The target is a phenol hydroxylase subunit from Emcibacteraceae: MMGDLPLDERDRLIGFEKTATIIGIRRNRFIEFEFTVGAPELTVELVMPLAAFREFCELNHVRTVTTKADVKKDYEQLIWREGRGRDTLLSR

The starting nanobody, numbered sequentially along its chain, is: EVQLAESGGGLVEPGGSLRLSCAASGRTVSDLAMGWGRQAPGKQRELVATIKADGTTKYVDSVKGRFTISRDNAKNTVYLQMNSLKPEDTAVYYCNALVLSGSLRVYLSWGQGTQVTVSS

Predicted complex (target, then binder):
């Protein structure tokens, strides 16, 4: 029997936590973010629509999502637009 | 699938230098974040240095000023120049690549490792 962490927890044994930092909103639709695995030194920049970003975070077990202060309003506006108003009608 | 092959390890006296190479095959790695990790006996593997596709580098504090990561995209290769080596740098050094699969999944791909031993 495994006497320690579950298999998905083992990815974090040497500091390989997975985090996302939102650094921009492109074309009012795409989330630009830094994805970090383990230490802050191992980072890749990715760009994807909000729905894909949510799926990405679930699939990769992203532990922490942060938003840079200068992007926070744009991100909140994107969340609002995609979740209500005219976009709410389209999401049906 | 990317394959990573490390070389350049060896036995060196304290204060000496070594240059590690990581040759990648199976795909180009110019668009990937690459790096080096190390694992000393009885310890967990730790990240040491990274280089982004745009050339940005980062290092853990214990090697800053002594180690330099670089890449040569024409050779599909990443290097670690290690200067002023200390006994505590003794470890197996592994190259890694942060790979986005065809889906939305990301993982680290690691090489087989090359031994670095610093002893008087």
């Amino acid at each position: 029997m495994m006497g320690d962490l579950p298999l998905d927890e083992r990815d974090r044994l040497i500091g390989f936590e997975k985090t996302a930092t939102i650094i921009g909103i492109r074309r009012n639709r795409f989330i630009e973010f830094e994805f970090t695995v383990g230490a802050p030194e191992l980072t890749v920049e990715l760009v994807m629509p909000l729905a894909a970003f949510r799926e990405f975070c679930e699939l990769n077990h992203v532990r922490t999502v942060t938003t840079k202060a200068d992007v926070k309003k744009d991100y909140e506006q994107l969340i609002w637009r995609e979740g209500r108003g005219r976009d709410t009608l389209l999401s049906r | 699938e990317v394959q990573l092959a490390e070389s350049g390890g060896g036995l060196v006296e304290p204060g000496g230098s070594l240059r590690l190479s990581c040759a990648a095959s199976g795909r180009t790695v110019s668009d990937l974040a690459m790096g080096w990790g190390r694992q000393a006996p009885g310890k967990q593997r730790e990240l040491v240095a990274t280089i982004k596709a745009d050339g940005t580098t980062k290092y853990v504090d214990s090697v800053k000023g002594r180690f330099t990561i670089s890449r040569d995209n024409a050779k599909n290769t990443v290097y670690l120049q290690m200067n002023s080596l200390k006994p505590e740098d003794t470890a197996v050094y592994y190259c890694n690549a942060l790979v986005l699969s065809g889906s939305l999944r990301v993982y680290l791909s690691w090489g087989q490792g090359t031994q670095v031993t610093v002893s008087s």

All structures here, and all gains, losses and neutral effects, are computed rather than measured.

The first step combines the nanobody swaps Thr50Arg in CDR2 and Leu104Glu in CDR3. Thr50 rests on target Glu41 and Leu42, while Leu104 lies against target Met48, Glu55, Phe56 and Leu59 and hydrogen-bonds to Asn60 through its backbone. Predicted binding is reduced, with no reliable pose, so the starting design remains the template for further swaps. Either new charge may be poorly suited to these partly nonpolar surfaces.

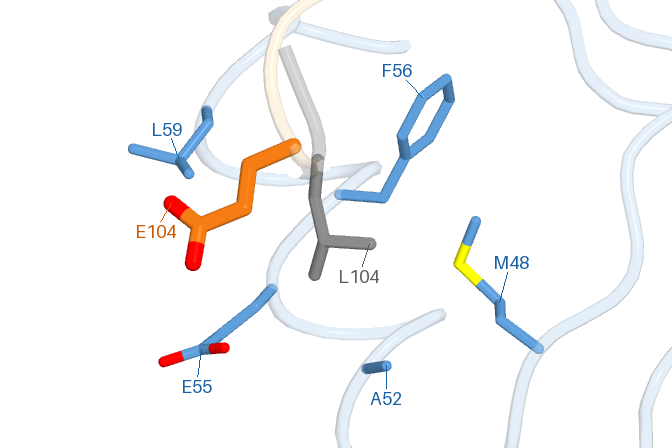
Leu104Glu is shown with the old side chain gray, the new one orange, and target residues including Glu55, Phe56 and Leu59 blue. In every panel, a dashed line is a polar contact in that particular model; some don't hold up in repeat predictions, and the text doesn't count them.

Leu100Val shortens a CDR3 residue that only grazes target Leu46. The modelled interface improves, and this variant becomes the template. Val100 meets target Val44, suggesting that a compact hydrophobic group sits better here. Nearby, binder Leu104 loses target Glu55 and Leu59, while binder Arg105 gains packing against Leu59.

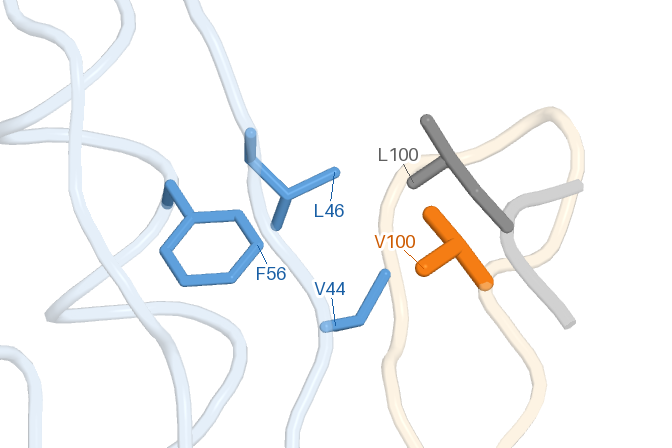
Leu100Val is shown with target Val44, Leu46 and Phe56.

Arg105Ile replaces a CDR3 arginine that now forms a salt bridge with target Asp8 and leans on Leu59. The variant scores below the template and cannot be placed with confidence. Loss of the charge pair is a plausible cause.

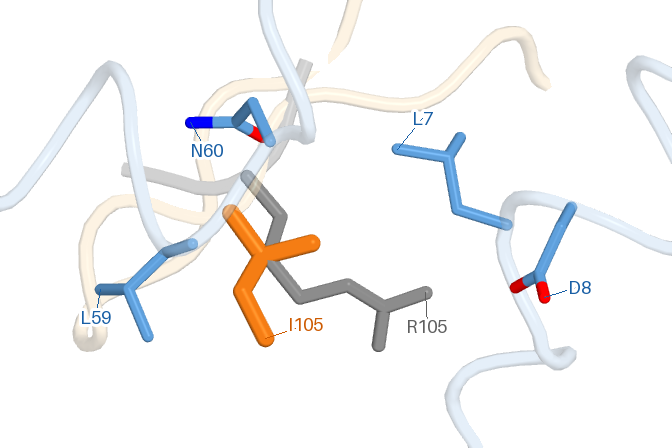
Arg105Ile appears beside target Asp8, Leu59 and Asn60.

The next step pairs Leu98Tyr with Val106Ile in CDR3. Leu98 contacts target strand residues Val37, Leu42, Thr43 and Val44; Val106 touches target Phe35 and Phe56, with backbone hydrogen bonds to Lys18 and Asn60. Predicted binding is sharply reduced, and no dependable pose emerges. Both swaps add bulk, which may crowd this hydrophobic patch.

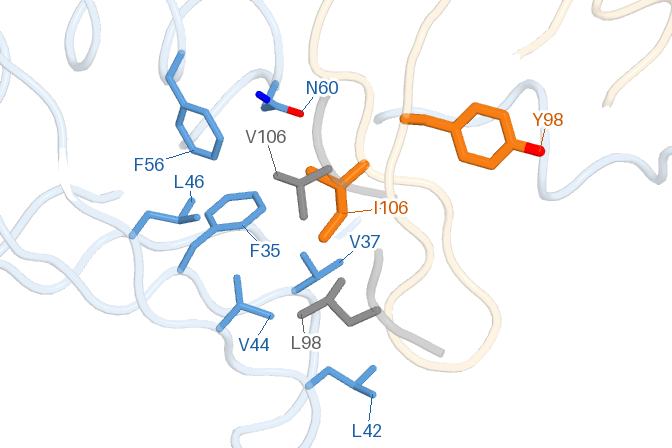
Leu98Tyr and Val106Ile are drawn with target Phe35, Val37, Leu42 and Phe56.

Val106Leu changes the same contact with target Phe35 and Phe56, while Tyr107Phe alters a neighbour with no steady partner. Predicted binding is essentially unchanged, and the template is kept. In a shifted pose, Leu106 retains both aromatic partners and Phe107 reaches target Glu9 and Arg10. The shift may accommodate leucine without a net benefit.

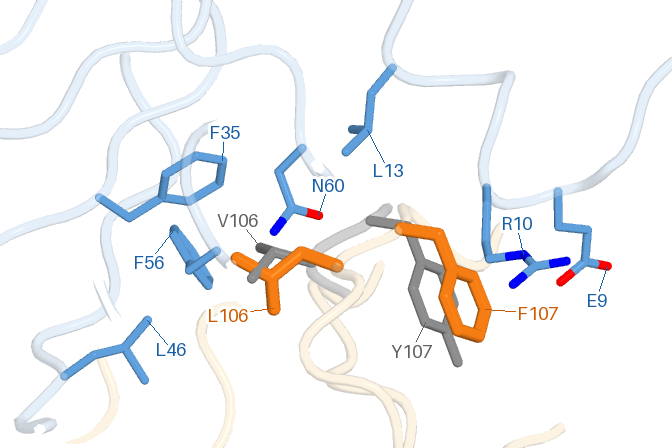
Val106Leu and Tyr107Phe appear with target Glu9, Arg10, Phe35 and Phe56.

Arg105Trp puts an aromatic ring in place of the arginine that engages target Asp8 and Leu59. This design is predicted to bind worse, and its placement is uncertain. Tryptophan offers packing surface but cannot form the salt bridge, which may explain the decline.

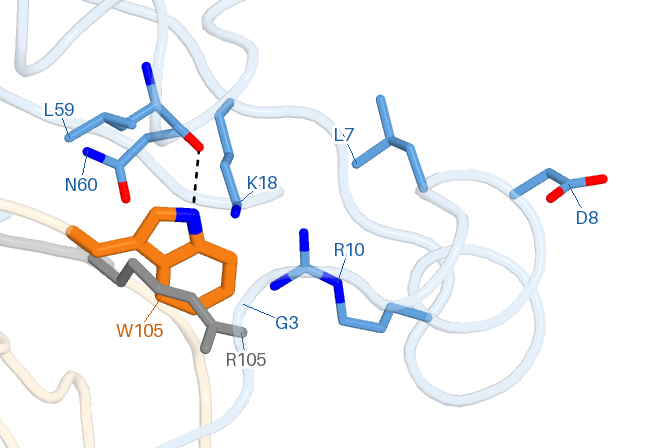
Arg105Trp is shown near target Leu7, Asp8 and Leu59.

Thr50Asn and Leu98Ala alter two residues that share target Leu42, with Leu98 also covering Val37, Thr43 and Val44. The variant scores about level with the template and is not carried forward. Both new residues touch only Leu42, while binder Leu47 and Lys52 pick up target Pro40 and Thr43, respectively. These gains may offset the lost packing.

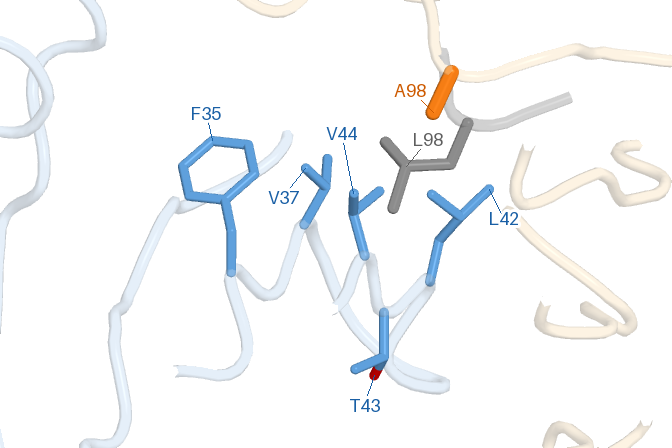
Leu98Ala is drawn with target Val37, Leu42, Thr43 and Val44.

Leu98Phe and Leu104Phe follow, replacing one leucine on the target strands and another whose only steady contact is now its backbone bond to target Asn60. The modelled interface deteriorates greatly, leaving no credible pose. A ring at binder position 98 may be too large, although the swaps are not tested separately.

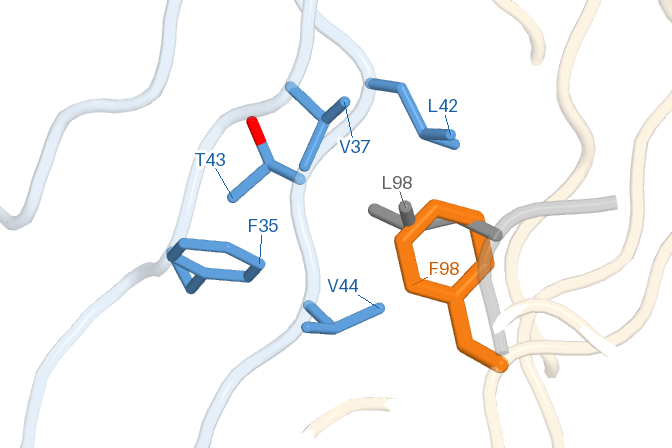
Leu98Phe appears with target Phe35, Val37, Leu42 and Val44.

Arg105Asn exchanges the partner of target Asp8 and Leu59 for a short, neutral amide. Predicted binding is reduced, and the pose is unresolved. Polarity alone seems not to replace arginine's reach and charge in this template.

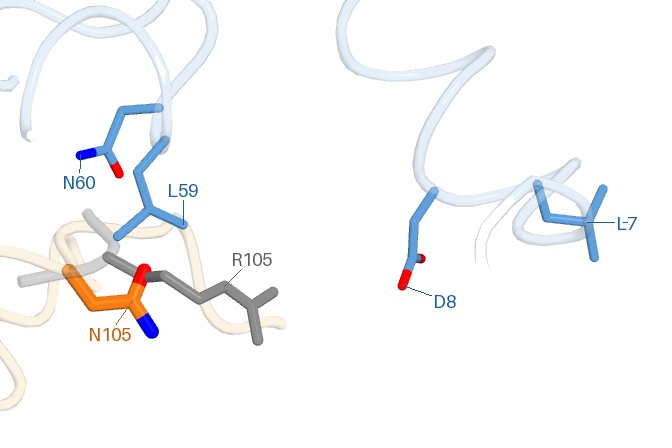
Arg105Asn is shown beside target Asp8, Leu59 and Asn60.

Ala33Thr enlarges a CDR1 residue resting on target Leu42, and Ser109Thr changes a CDR3 residue without a lasting contact. The pair scores below the template, with no trustworthy placement. Space beside Leu42 may be too tight for a branched side chain, though an effect on CDR3 shape is also possible.

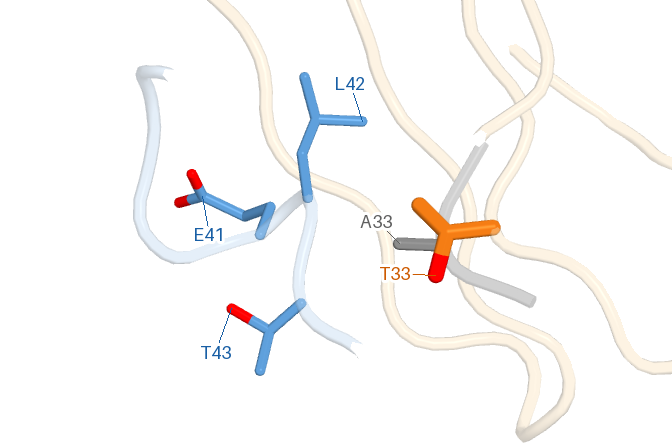
Ala33Thr is drawn with target Glu41, Leu42 and Thr43.

Thr50Ile comes with Leu108Tyr. Thr50 touches target Leu42, and Leu108 in CDR3 nestles among target Phe16, Val37 and Leu42. The modelled interface deteriorates, and the new contacts cannot be assigned. Tyrosine's larger ring and hydroxyl may suit that nonpolar cluster poorly.

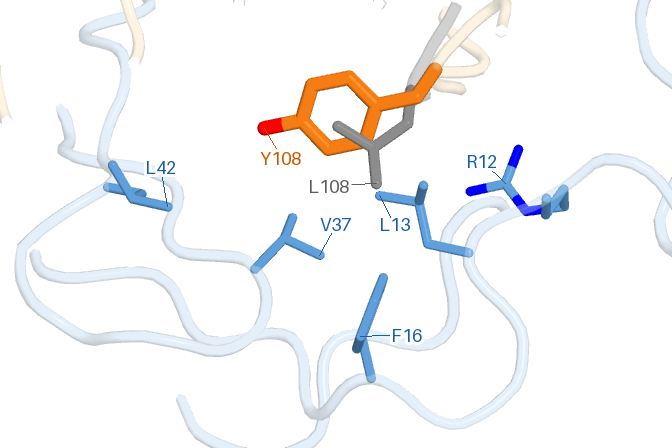
Leu108Tyr appears among target Phe16, Val37 and Leu42.

Thr50Phe and Tyr107Arg change the threonine on target Leu42 and the tyrosine that lacks a stable partner. The variant is predicted to bind worse and has no settled pose. Phenylalanine may crowd the target loop leading into Leu42, but the added charge could also contribute.

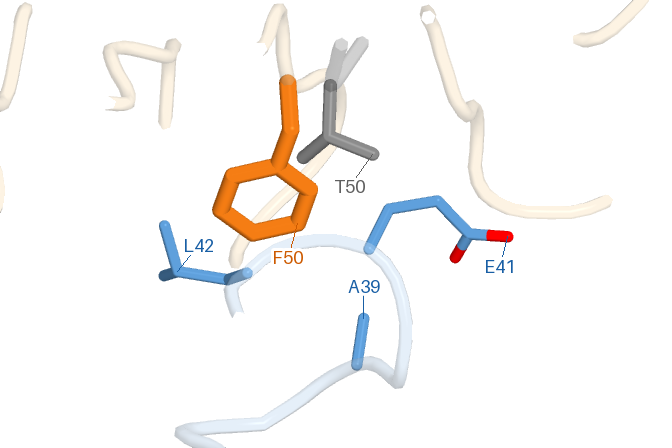
Thr50Phe is shown with target Ala39, Glu41 and Leu42.

Lys52Tyr replaces a CDR2 lysine lying against target Glu41, and Leu104Asp changes the residue whose backbone bonds to target Asn60. The design scores far below the template, without a reliable pose. Removing a positive charge and adding a negative one probably disfavors binding to this glutamate-rich surface.

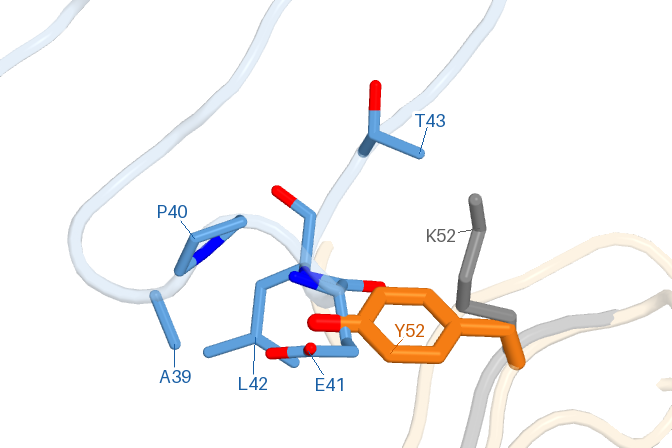
Lys52Tyr, laid onto the earlier design's pose, is drawn with target Pro40, Glu41 and Thr43.

Leu98Phe is next paired with Leu104Gly, again altering the leucines at target Val37 and Asn60, respectively. Predicted binding is reduced, and the arrangement remains uncertain. Every variant with an aromatic residue at binder position 98 has declined, consistent with limited room over the strands.

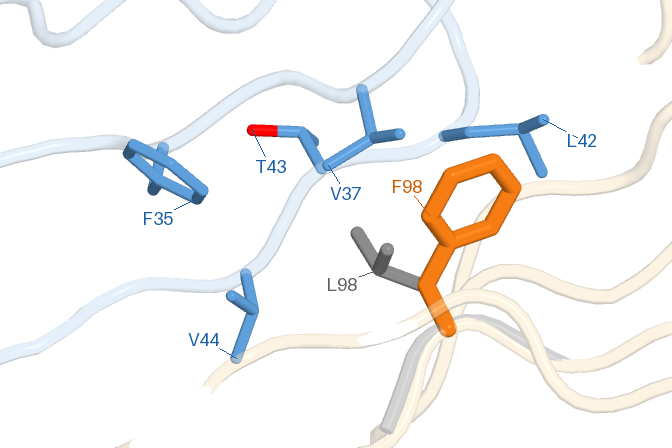
Leu98Phe, laid onto the earlier design's pose, appears with target Val37, Leu42 and Val44.

Leu104Gly now accompanies Val106Ala. Both original residues bond to target Asn60 through their backbones, and Val106 also contacts target Lys18, Phe35 and Phe56. The modelled interface improves greatly, making this the template. Both bonds to Asn60 persist, Ala106 keeps Phe35, and binder Leu47 and Thr50 gain target Pro40, while binder Ala33 gains target Thr43. Smaller CDR3 side chains may let the nanobody settle more closely, though neither swap can be credited alone.

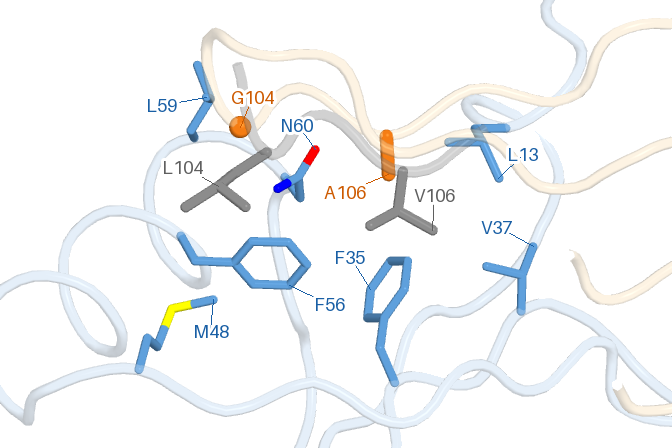
Leu104Gly and Val106Ala are shown with target Phe35, Phe56, Leu59 and Asn60.

Tyr59Ala trims a CDR2 residue that just brushes target Pro40. The variant scores below the template. Ala59 has no steady contact, and the newly gained packing of binder Ala33, Leu47 and Thr50 disappears. The tyrosine may therefore support the interface indirectly by positioning its neighbours.

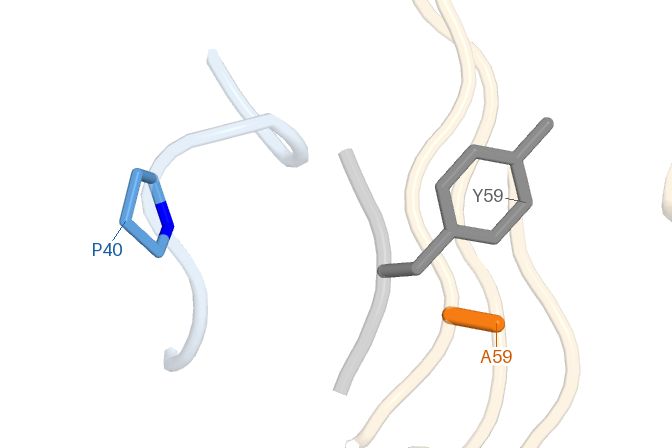
Tyr59Ala is drawn beside target Pro40.

Val100Ser and Ala106Val change a valine now resting on target Phe56 and the alanine at target Phe35 and Asn60. The design is predicted to bind much worse, and no convincing pose is found. Serine may give up useful hydrophobic packing, the restored valine may obstruct the closer fit, or both.

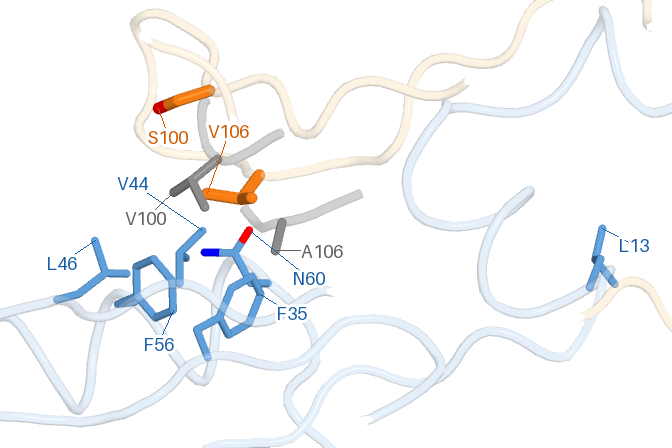
Val100Ser and Ala106Val appear with target Phe35, Val44, Phe56 and Asn60.

Lys52Arg is combined with Arg105Ile. In this template, Lys52 forms salt bridges with target Glu34 and Glu45 and touches Thr43, while Arg105 only leans on target Leu59. Predicted binding is improved, and both swaps are kept. Arg52 retains Glu34 and Thr43, and Ile105 lies against target Arg12. Isoleucine may be acceptable now because there is no bridge to target Asp8 left to lose, but the contacts do not reveal which swap brings the gain.

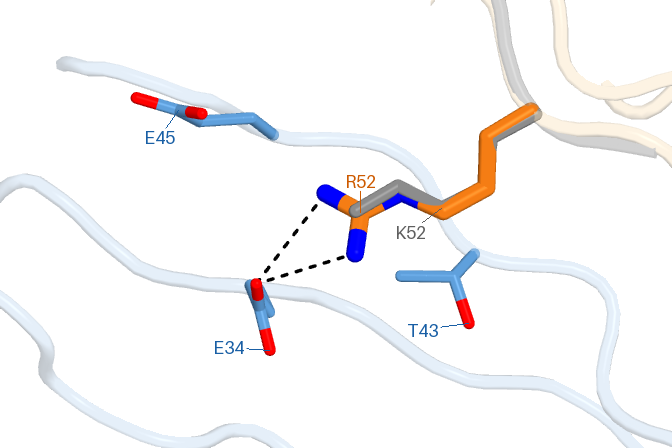
Lys52Arg is shown with target Glu34, Thr43 and Glu45.

The best design carries Lys52Arg, Leu100Val, Leu104Gly, Arg105Ile and Val106Ala, has a confidently modelled interface, and scores far above the start: EVQLAESGGGLVEPGGSLRLSCAASGRTVSDLAMGWGRQAPGKQRELVATIRADGTTKYVDSVKGRFTISRDNAKNTVYLQMNSLKPEDTAVYYCNALVVSGSGIAYLSWGQGTQVTVSS

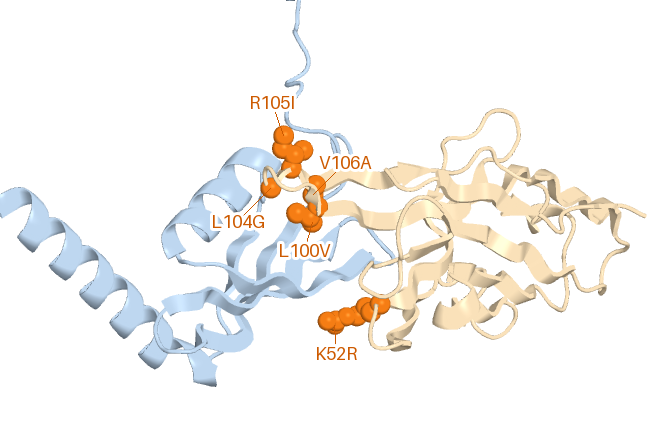
The final complex shows the target in pale blue and the nanobody in pale orange, with side chains that differ from the start as orange spheres.

The predictions favor a binder that covers the target's hydrophobic patch with small or medium nonpolar side chains. Binder Ala33, Leu47, Leu98 and Leu108 surround target Leu42, with the leucines extending to Phe16, Phe35 and Val37, while binder Val100 meets target Phe56. Glycine at 104 and alanine at 106 are favored as a pair, preserving backbone hydrogen bonds to target Asn60 with little bulk.

At the polar edge, the models favor a positive residue at binder position 52 facing target Glu34, and binder Thr50 and Lys58 engaging target Glu41, with binder Tyr59 retained as likely support. Binder position 105 prefers arginine while it pairs with target Asp8, but accepts isoleucine in the final setting. The changes to avoid, inferred from paired swaps, are aromatic rings at binder positions 98 and 108, added bulk at 33 and 50, a polar residue at 100, and negative charge at 104.